# Editing a nanobody against a VapC family toxin

The starting design was a 117-residue nanobody (VHH) directed at a type II toxin-antitoxin system VapC family toxin from an Acidobacteriota bacterium. Every structure and binding effect here is a computed estimate, and none was measured.

Target sequence: MAEAAVAGERVLLDASALLAVIYEETGAGEVHEALRGQAVMSAVNVGEVVARLDEDGWTRREVAGVIDGFDLEIVPFDTAAAVLSGEFRSRTRRHAIGLGGRACVATAKQLGIPALTADPVWKKLRLPGVRVRCIGED

Starting nanobody: EVQLVESGGGLVQPGGSLRLSCAASGGTGRIGLMGWFRQAPGKEREFVAAILWRDGRAAYADSVKGRFTISADNSKNTAYLQMNSLKPEDTAVYYCAKYGPGNGHDWGQGTLVTVSS

Modelled complex:
Amino acid sequence: MAEAAVAGERVLLDASALLAVIYEETGAGEVHEALRGQAVMSAVNVGEVVARLDEDGWTRREVAGVIDGFDLEIVPFDTAAAVLSGEFRSRTRRHAIGLGGRACVATAKQLGIPALTADPVWKKLRLPGVRVRCIGED
Amino acid sequence: EVQLVESGGGLVQPGGSLRLSCAASGGTGRIGLMGWFRQAPGKEREFVAAILWRDGRAAYADSVKGRFTISADNSKNTAYLQMNSLKPEDTAVYYCAKYGPGNGHDWGQGTLVTVSS
């Protein structure tokens, strides 16, 4: 069951959600709605977006300019988030969710806000204190 | 595939203005991010500006911030680049492109802008 964000609540984007907006993938409308408010991203997930755009042939200036244009609240990945992301490994490993996904859900727990993703595998996650929404749901 | 046609290039004096247009046709229902690029003689093509078609968020290269404005008109399926305070170093062929994953960008044919006395 997808959990809707509370009105005015910040939403934490994983890398796949932001890429869905950039490439206008199915369900991107939900991310556009989050961007109208205050969208948040872990610095780790920003790095994932940068890596994907670089692989897609974008220049450094393009990547920097486009990321700046989203006006995201970027949250540093600190020791508390790192510890929490490590604690989530056993619940995420079987779903092939790596450090980037763990960083996202750990940060979402720290901030008490939902994580928004385009990866449907996240629906299978059962992480204490973490709300996850997948685009293209409901 | 999206087909893109640029127009609006020409000769203009330093300090002048031009508005470039990029008309999109074909598989146009889902453009996402569209950009303007330029290539001066003897130089590599460089990023100028980009816009998220759906909500109008825009990004700019540092060299054009404050002088150029990118916009989109969904009813005409057209993006624009308003270029003000033009300088000789803005002389280039200007291209629009729809961003695609991998090296799958759709490119226009280009329109020449010359900034000269």
């Amino acid at each position: 069951m997808a959990e809707a964000a509370v009105a005015g609540e910040r939403v934490l984007l994983d890398a796949s959600a932001l890429l869905a907006v950039i490439y206008e993938e199915t369900g991107a409308g939900e991310v556009h709605e989050a961007l109208r408010g205050q969208a948040v991203m872990s610095a780790v997930n920003v790095g994932e977006v940068v890596a994907r755009l670089d692989e897609d042939g974008w220049t450094r200036r393009e990547v920097a300019g486009v990321i700046d244009g989203f006006d995201l609240e970027i949250v540093p990945f600190d020791t508390a988030a790192a510890v929490l992301s490590g604690e989530f490994r056993s619940r995420t490993r079987r779903h092939a969710i790596g450090l980037g996904g763990r960083a996202c859900v750990a940060t979402a727990k720290q901030l008490g806000i939902p994580a928004l993703t385009a990866d449907p595998v996240w629906k299978k996650l059962r992480l204490p204190g973490v709300r996850v929404r997948c685009i293209g749901e409901d | 595939e999206v087909q893109l046609v640029e127009s609006g290039g020409g000769l203009v004096q330093p300090g002048g203005s031009l508005r470039l247009s990029c008309a999109a046709s074909g598989g146009t229902g889902r453009i996402g991010l569209m950009g303007w690029f330029r290539q001066a003689p003897g130089k590599e093509r460089e990023f100028v500006a980009a816009i998220l078609w759906r909500d109008g968020r825009a990004a700019y290269a540092d060299s054009v911030k404050g002088r150029f404005t990118i916009s989109a008109d969904n009813s005409k399926n057209t993006a624009y680049l308003q270029m003000n305070s033009l300088k000789p170093e803005d002389t280039a062929v200007y291209y629009c492109a729809k961003y695609g994953p991998g090296n799958g960008h759709d490119w226009g044919q280009g329109t020449l802008v010359t900034v000269s006395s």

Residues are numbered sequentially along each chain, without an antibody numbering scheme, and edits always refer to the binder.

The nanobody sat on a largely helical surface. In CDR1, L33 formed a backbone hydrogen bond with target I22 and lay against target I22, W58 and V66. In CDR2, L52 touched target V21 and F70, R54 formed a salt bridge with target E24, D55 hydrogen-bonded to target H32, and R57 reached the backbone of target L35 and F70. In CDR3, Y99 met target W58 and E62, P101 rested on target Y23, and the G102 backbone bonded to target D56. Framework residues F37 and F47 also bordered target E62.

## Round 1: G32S

G32S seemed to diminish predicted affinity sharply. This CDR1 glycine had only grazed target V21, I22 and E24, yet with serine the binder could not be placed reliably. Glycine fits tight spaces and allows unusual backbone angles, and the loop may have needed either property. The starting design remained the working design.

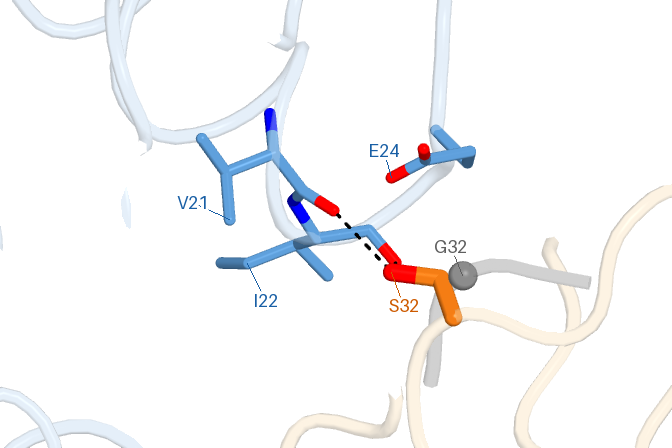
G32S beside target V21, I22 and E24, with the old side chain in gray, the new one in orange and target residues in blue. Throughout, dashed lines are the polar contacts of just the one model drawn; only those that persist from model to model count as bonds in the text.

## Round 2: M34L + A58P

Think of M34L + A58P as an upgrade to predicted binding. Position 34 in CDR1 had no consistent target contact with either side chain, and position 58 in CDR2 only skimmed target G69 before and after. Binder L52 traded target F70 for target H32.

These contacts did not explain the gain. Proline may have stiffened CDR2, or leucine may have suited the nanobody's interior, but neither was tested alone. Both were carried into the working design.

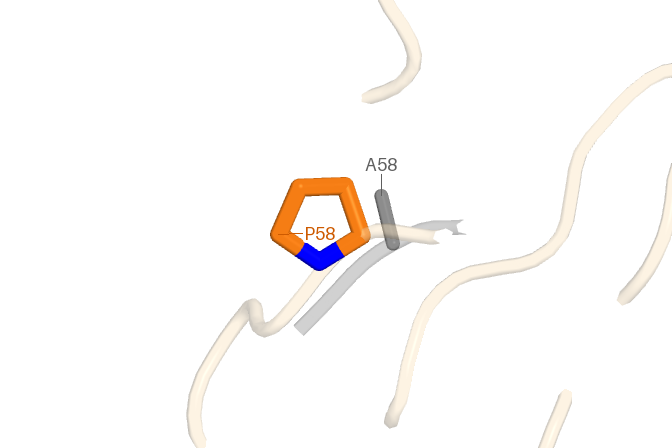
A58P, with no target residue close enough to be drawn.

## Round 3: G32L + L33I

Versus the working design, the G32L + L33I variant was probably a far weaker binder. It had no dependable modelled position. Leucine added bulk at the CDR1 site where serine had already fared poorly, while isoleucine put a branch next to the backbone that had bonded to target I22. The glycine's loss could have been enough, so the effect of L33I stayed unknown. The pair was dropped.

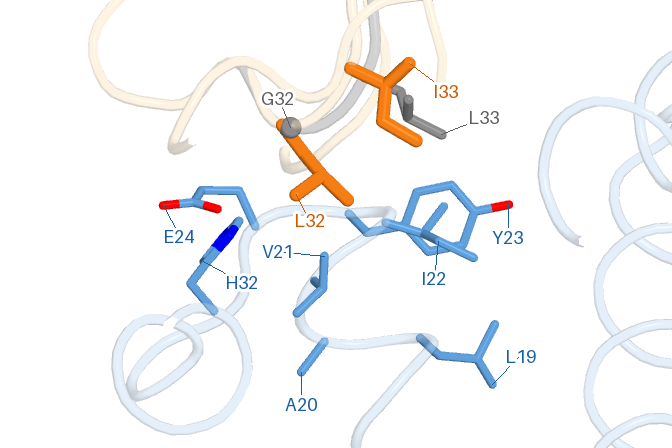
G32L + L33I laid onto the earlier design's pose, near target V21, I22, Y23 and E24.

## Round 4: N103Q

The N103Q variant's predicted grip was about the same as before. This CDR3 position kept its backbone hydrogen bond with target D56, and the longer glutamine also leaned against target D56 and G57. A backbone bond can survive a side-chain swap, and the extra contact apparently added little. The working design kept N103.

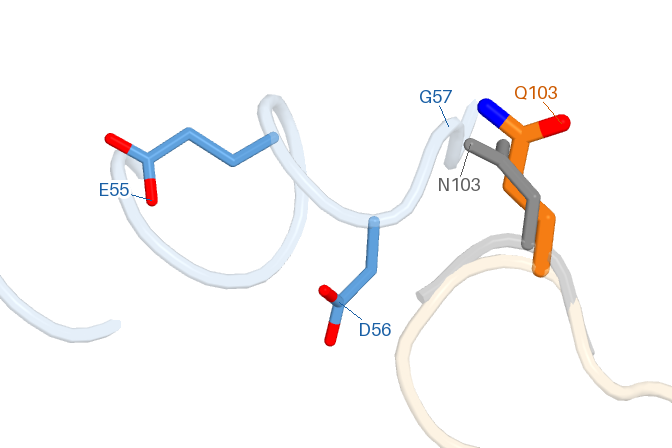
N103Q alongside target E55, D56 and G57.

## Round 5: D55Y

D55Y seemed to reduce predicted affinity greatly. In CDR2, the aspartate's hydrogen bond to target H32 gave way to contact through the tyrosine ring. Binder L33 also lost its backbone bond with target I22, and binder R57 no longer lay against target G69 and F70. The large ring may have nudged both loops out of place. The edit was discarded.

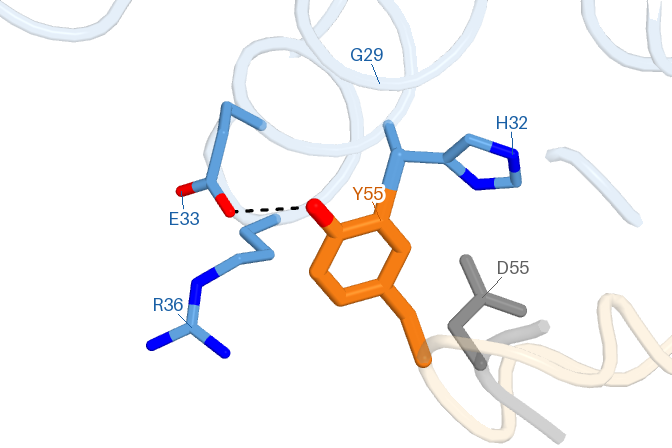
D55Y near target G29, H32, E33 and R36.

## Round 6: I31R + P101L

Think of I31R + P101L as a major downgrade to predicted binding. Binder I31 in CDR1 had brushed target E24, and P101 in CDR3 had rested on target Y23. The variant gave no trustworthy complex. Proline both shapes a loop and sits well against aromatic rings, so its loss was a plausible cause, though the new arginine could also have been responsible. Neither edit was kept.

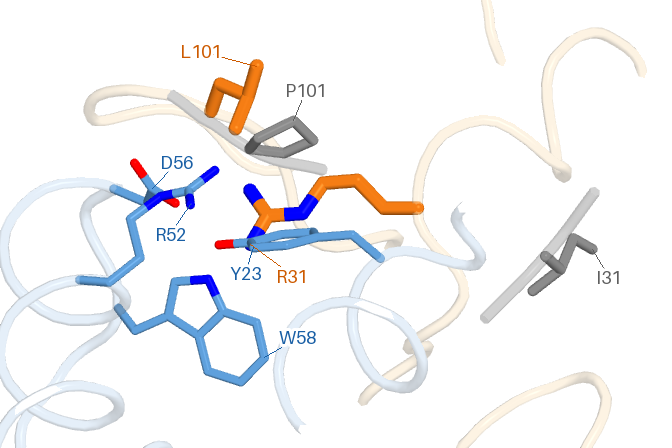
I31R + P101L, with target Y23, R52, D56 and W58.

## Round 7: H105R

Versus the working design, the H105R variant was probably the stronger binder. The CDR3 histidine had scarcely reached target W58 and E62, whereas arginine formed a salt bridge with that glutamate. Elsewhere, binder L52 returned from target H32 to F70, and binder L33 lost its side-chain contact with target I22.

This single edit could take the credit, most likely because arginine's length and dependable positive charge suited the acidic partner. It joined the working design.

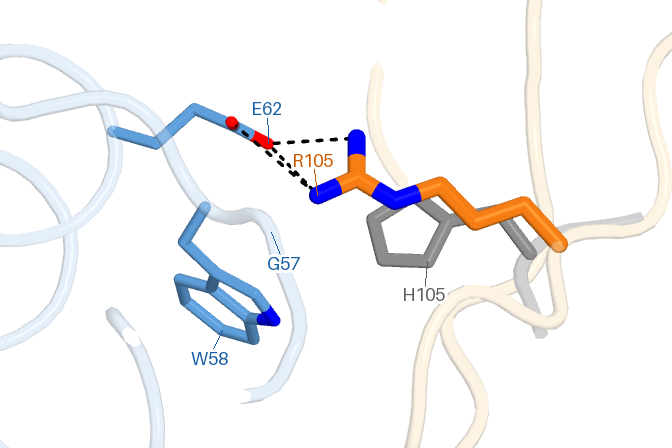
H105R beside target G57, W58 and E62.

## Round 8: L52I + R57P

The L52I + R57P variant's predicted grip was much looser than before, and its placement was uncertain. In CDR2, L52 had touched target V21 and F70, while R57 had hydrogen-bonded to the backbone of target L35, G69 and F70. Proline cannot donate such bonds, and it would have sat directly before binder P58, constraining the chain further. Isoleucine's different shape may also have mattered. Both edits were set aside.

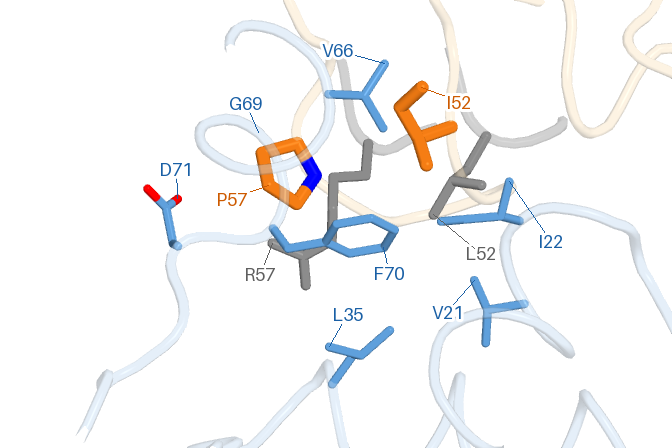
L52I + R57P laid onto the earlier design's pose, near target V21, L35, G69, F70 and D71.

## Round 9: L52S + G102F

L52S + G102F seemed to lower predicted affinity severely. No convincing bound arrangement emerged. Serine removed the CDR2 leucine's hydrophobic surface from target V21 and F70, and phenylalanine put a large ring on the CDR3 glycine whose backbone had bonded to target D56. Either could have been disruptive, and the working design stood.

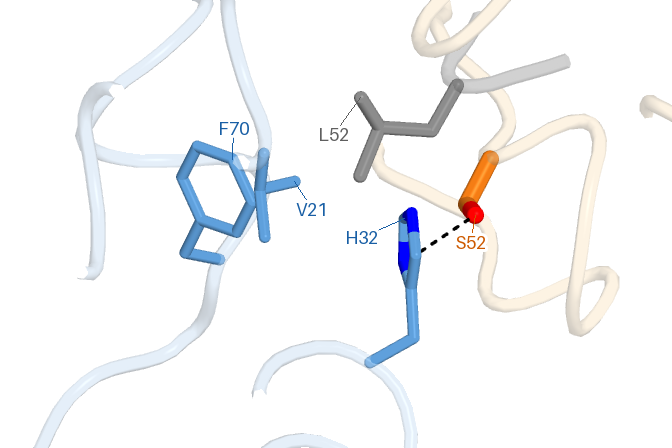
L52S facing target V21, H32 and F70.

## Round 10: N103I

Think of N103I as a downgrade to predicted binding. In the working design, this CDR3 asparagine now only grazed target D56 and G57. Isoleucine pressed against target D56, while binder R57 lost its bond to the target G69 backbone and binder L52 gained contact with target H32. Since glutamine had been tolerated, a branched hydrophobic group may have been a poor match for this acidic edge. N103 stayed.

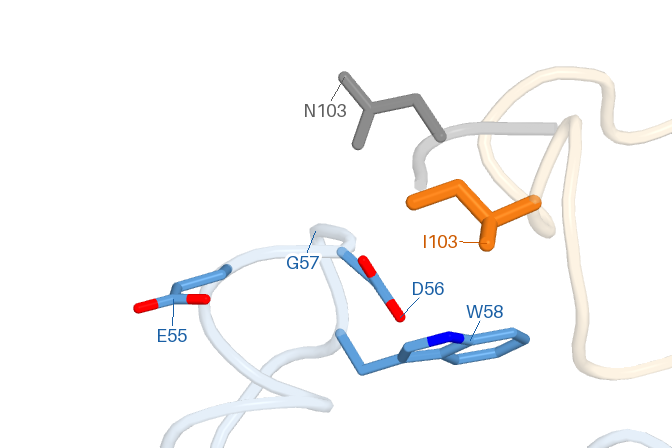
N103I near target E55, D56, G57 and W58.

## Round 11: D55S + Y99F

Versus the working design, the D55S + Y99F variant was probably the tighter binder. Serine in CDR2 gave up the hydrogen bond to target H32 and hardly touched it. In CDR3, losing the tyrosine hydroxyl ended the bond to target E62, but phenylalanine nestled among target I22, Y23, W58 and V66.

Binder L33 regained target I22 while leaving W58, and framework F37 and E44 met target W58 and R61, respectively. Binder L52 lost target V21, and binder R57 lost its bond to target G69.

A nonpolar ring plausibly suited that hydrophobic patch, although the two edits were never separated. Serine's acceptability also suggested that bulk, more than the missing bond, had been the trouble with D55Y. Both edits entered the working design.

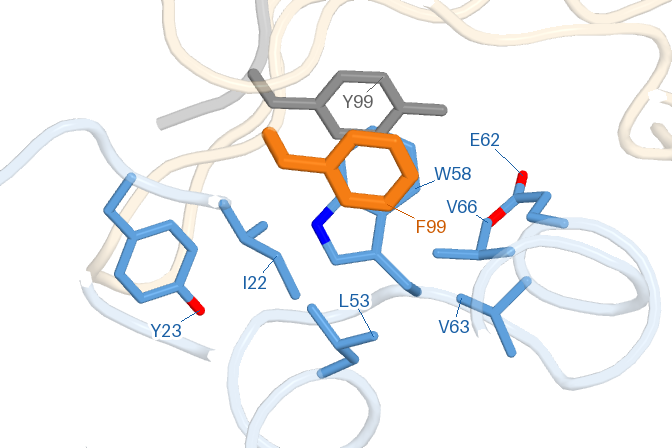
Y99F among target I22, Y23, W58, E62 and V66.

## Round 12: R57I + N103G

The R57I + N103G variant's predicted grip was looser than before. Binder R57 in CDR2 had bonded to the backbone of target L35 and F70 and formed a salt bridge with target D71. Isoleucine touched target H32, L35 and R36 but could replace none of those polar links. Position 103 in CDR3 stayed peripheral, and framework E44 and F47 lost their links to target R61. The arginine's loss was a likely contributor, and neither edit was retained.

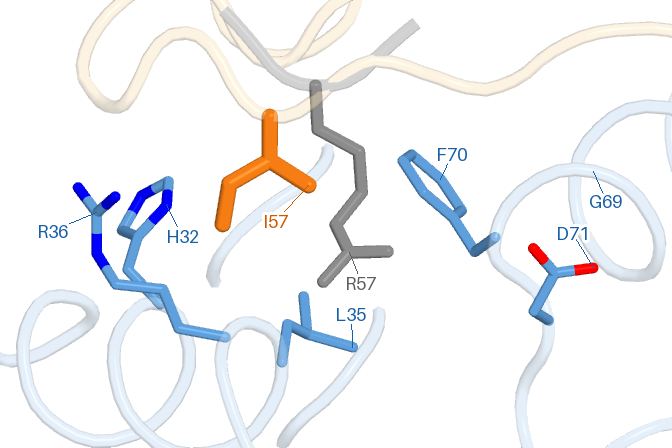
R57I with target H32, L35, R36, F70 and D71.

## Round 13: G100Y + N103G

G100Y + N103G seemed to cut predicted affinity steeply. Despite its size, the new tyrosine only brushed target Y23, as glycine had, and position 103 remained marginal. Framework F37 lost target W58, and framework E44 lost its salt bridge with target R61. Moving a glycine within CDR3 may have altered how the binder sat, though the local contacts explained little. The pair was rejected.

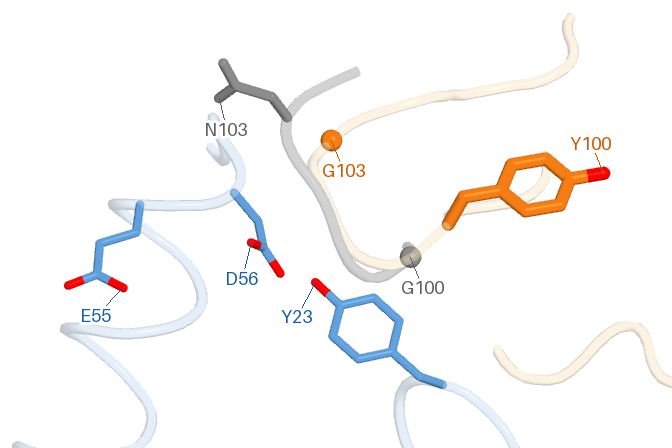
G100Y + N103G near target Y23, E55 and D56.

## Round 14: R57I + G100Y

Think of R57I + G100Y as a step down in predicted binding. Isoleucine lay against target L35 and R36 without the arginine's polar bonds, and tyrosine again only skimmed target Y23. Binder S55 gained a hydrogen bond to target H32, but framework F37, E44 and R45 lost contacts with target W58, R61 and E62, respectively. The blame could not be divided, and the working design was unchanged.

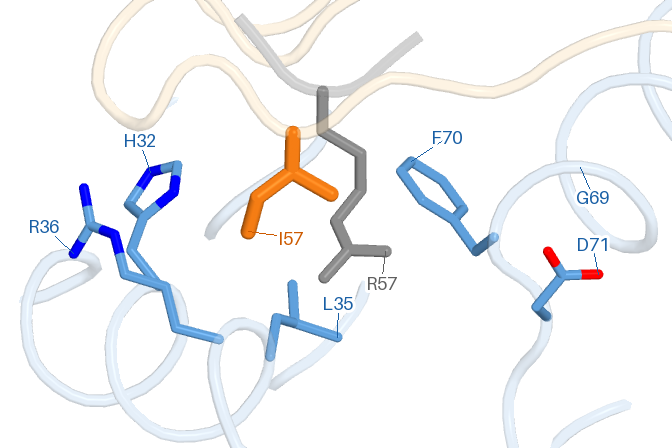
R57I near target L35, R36, F70 and D71.

## Round 15: R57I + G104R

Versus the working design, the R57I + G104R variant was probably the weaker binder. Isoleucine rested only on target L35, and position 104 in CDR3 made no lasting target contact as glycine or arginine. The framework losses of the previous round recurred. R57I had now fared worse with three different partners, which pointed to the arginine's value without isolating it. These edits were not carried forward.

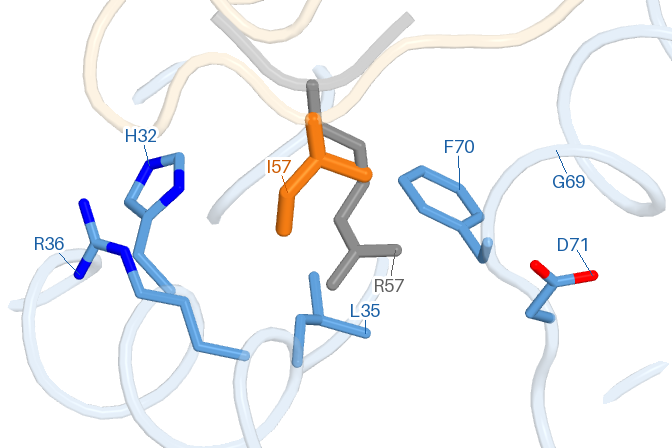
R57I amid target H32, L35, G69, F70 and D71.

## Round 16: A59Y + F99W

The A59Y + F99W variant's predicted grip was far looser than before, with no reliable placement on the target. Binder A59 in CDR2 had lain just within reach of target G65 and G69, and F99 in CDR3 had occupied the patch around target W58. Both edits added bulk, so either might have crowded the interface. Neither was adopted.

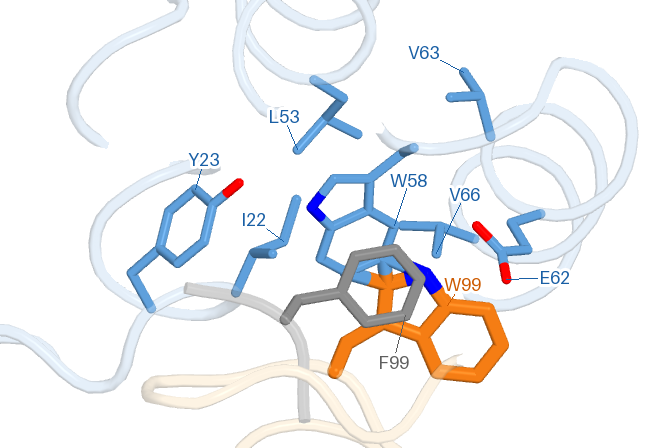
F99W surrounded by target I22, Y23, W58 and V66.

## The best design

The best design came from round 11 and carried M34L + D55S + A58P + Y99F + H105R. It was predicted to bind far better than the start, with a confidently modelled interface.

Final nanobody: EVQLVESGGGLVQPGGSLRLSCAASGGTGRIGLLGWFRQAPGKEREFVAAILWRSGRPAYADSVKGRFTISADNSKNTAYLQMNSLKPEDTAVYYCAKFGPGNGRDWGQGTLVTVSS

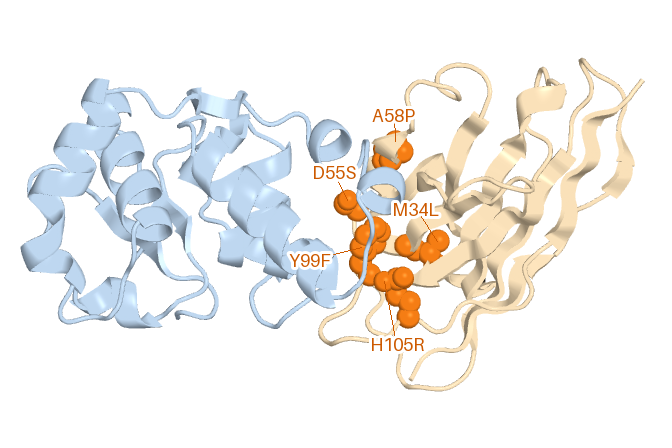
The whole final complex, with the target in pale blue, the binder in pale orange and side chains that differ from the start as orange spheres.

## What this target wants

The predictions favored nonpolar cover for target I22, Y23, W58 and V66. Binder F99 supplied it, supported by L33, P101 and framework F37, F47 and W107, while binder L52 covered target H32 and F70.

Around this core, they favored long, complementary charged side chains. Binder R105 and R45 paired with target E62, R54 with target E24, and E44 with target R61. Binder R57 both paired with target D71 and bonded to the target backbone. The backbones of binder L33, F47 and G102 added hydrogen bonds to target I22, R61 and D56, respectively.

The clearest things to avoid were replacing binder G32, putting a large ring at 55 and placing isoleucine at 103. Paired edits suggested, less firmly, keeping binder L52, R57, P101 and the glycines at 100 and 102, and adding no bulk at 59 or 99. Overall, the predictions favored a snug hydrophobic center, matched charges around it and small residues where the loops approached the target closely.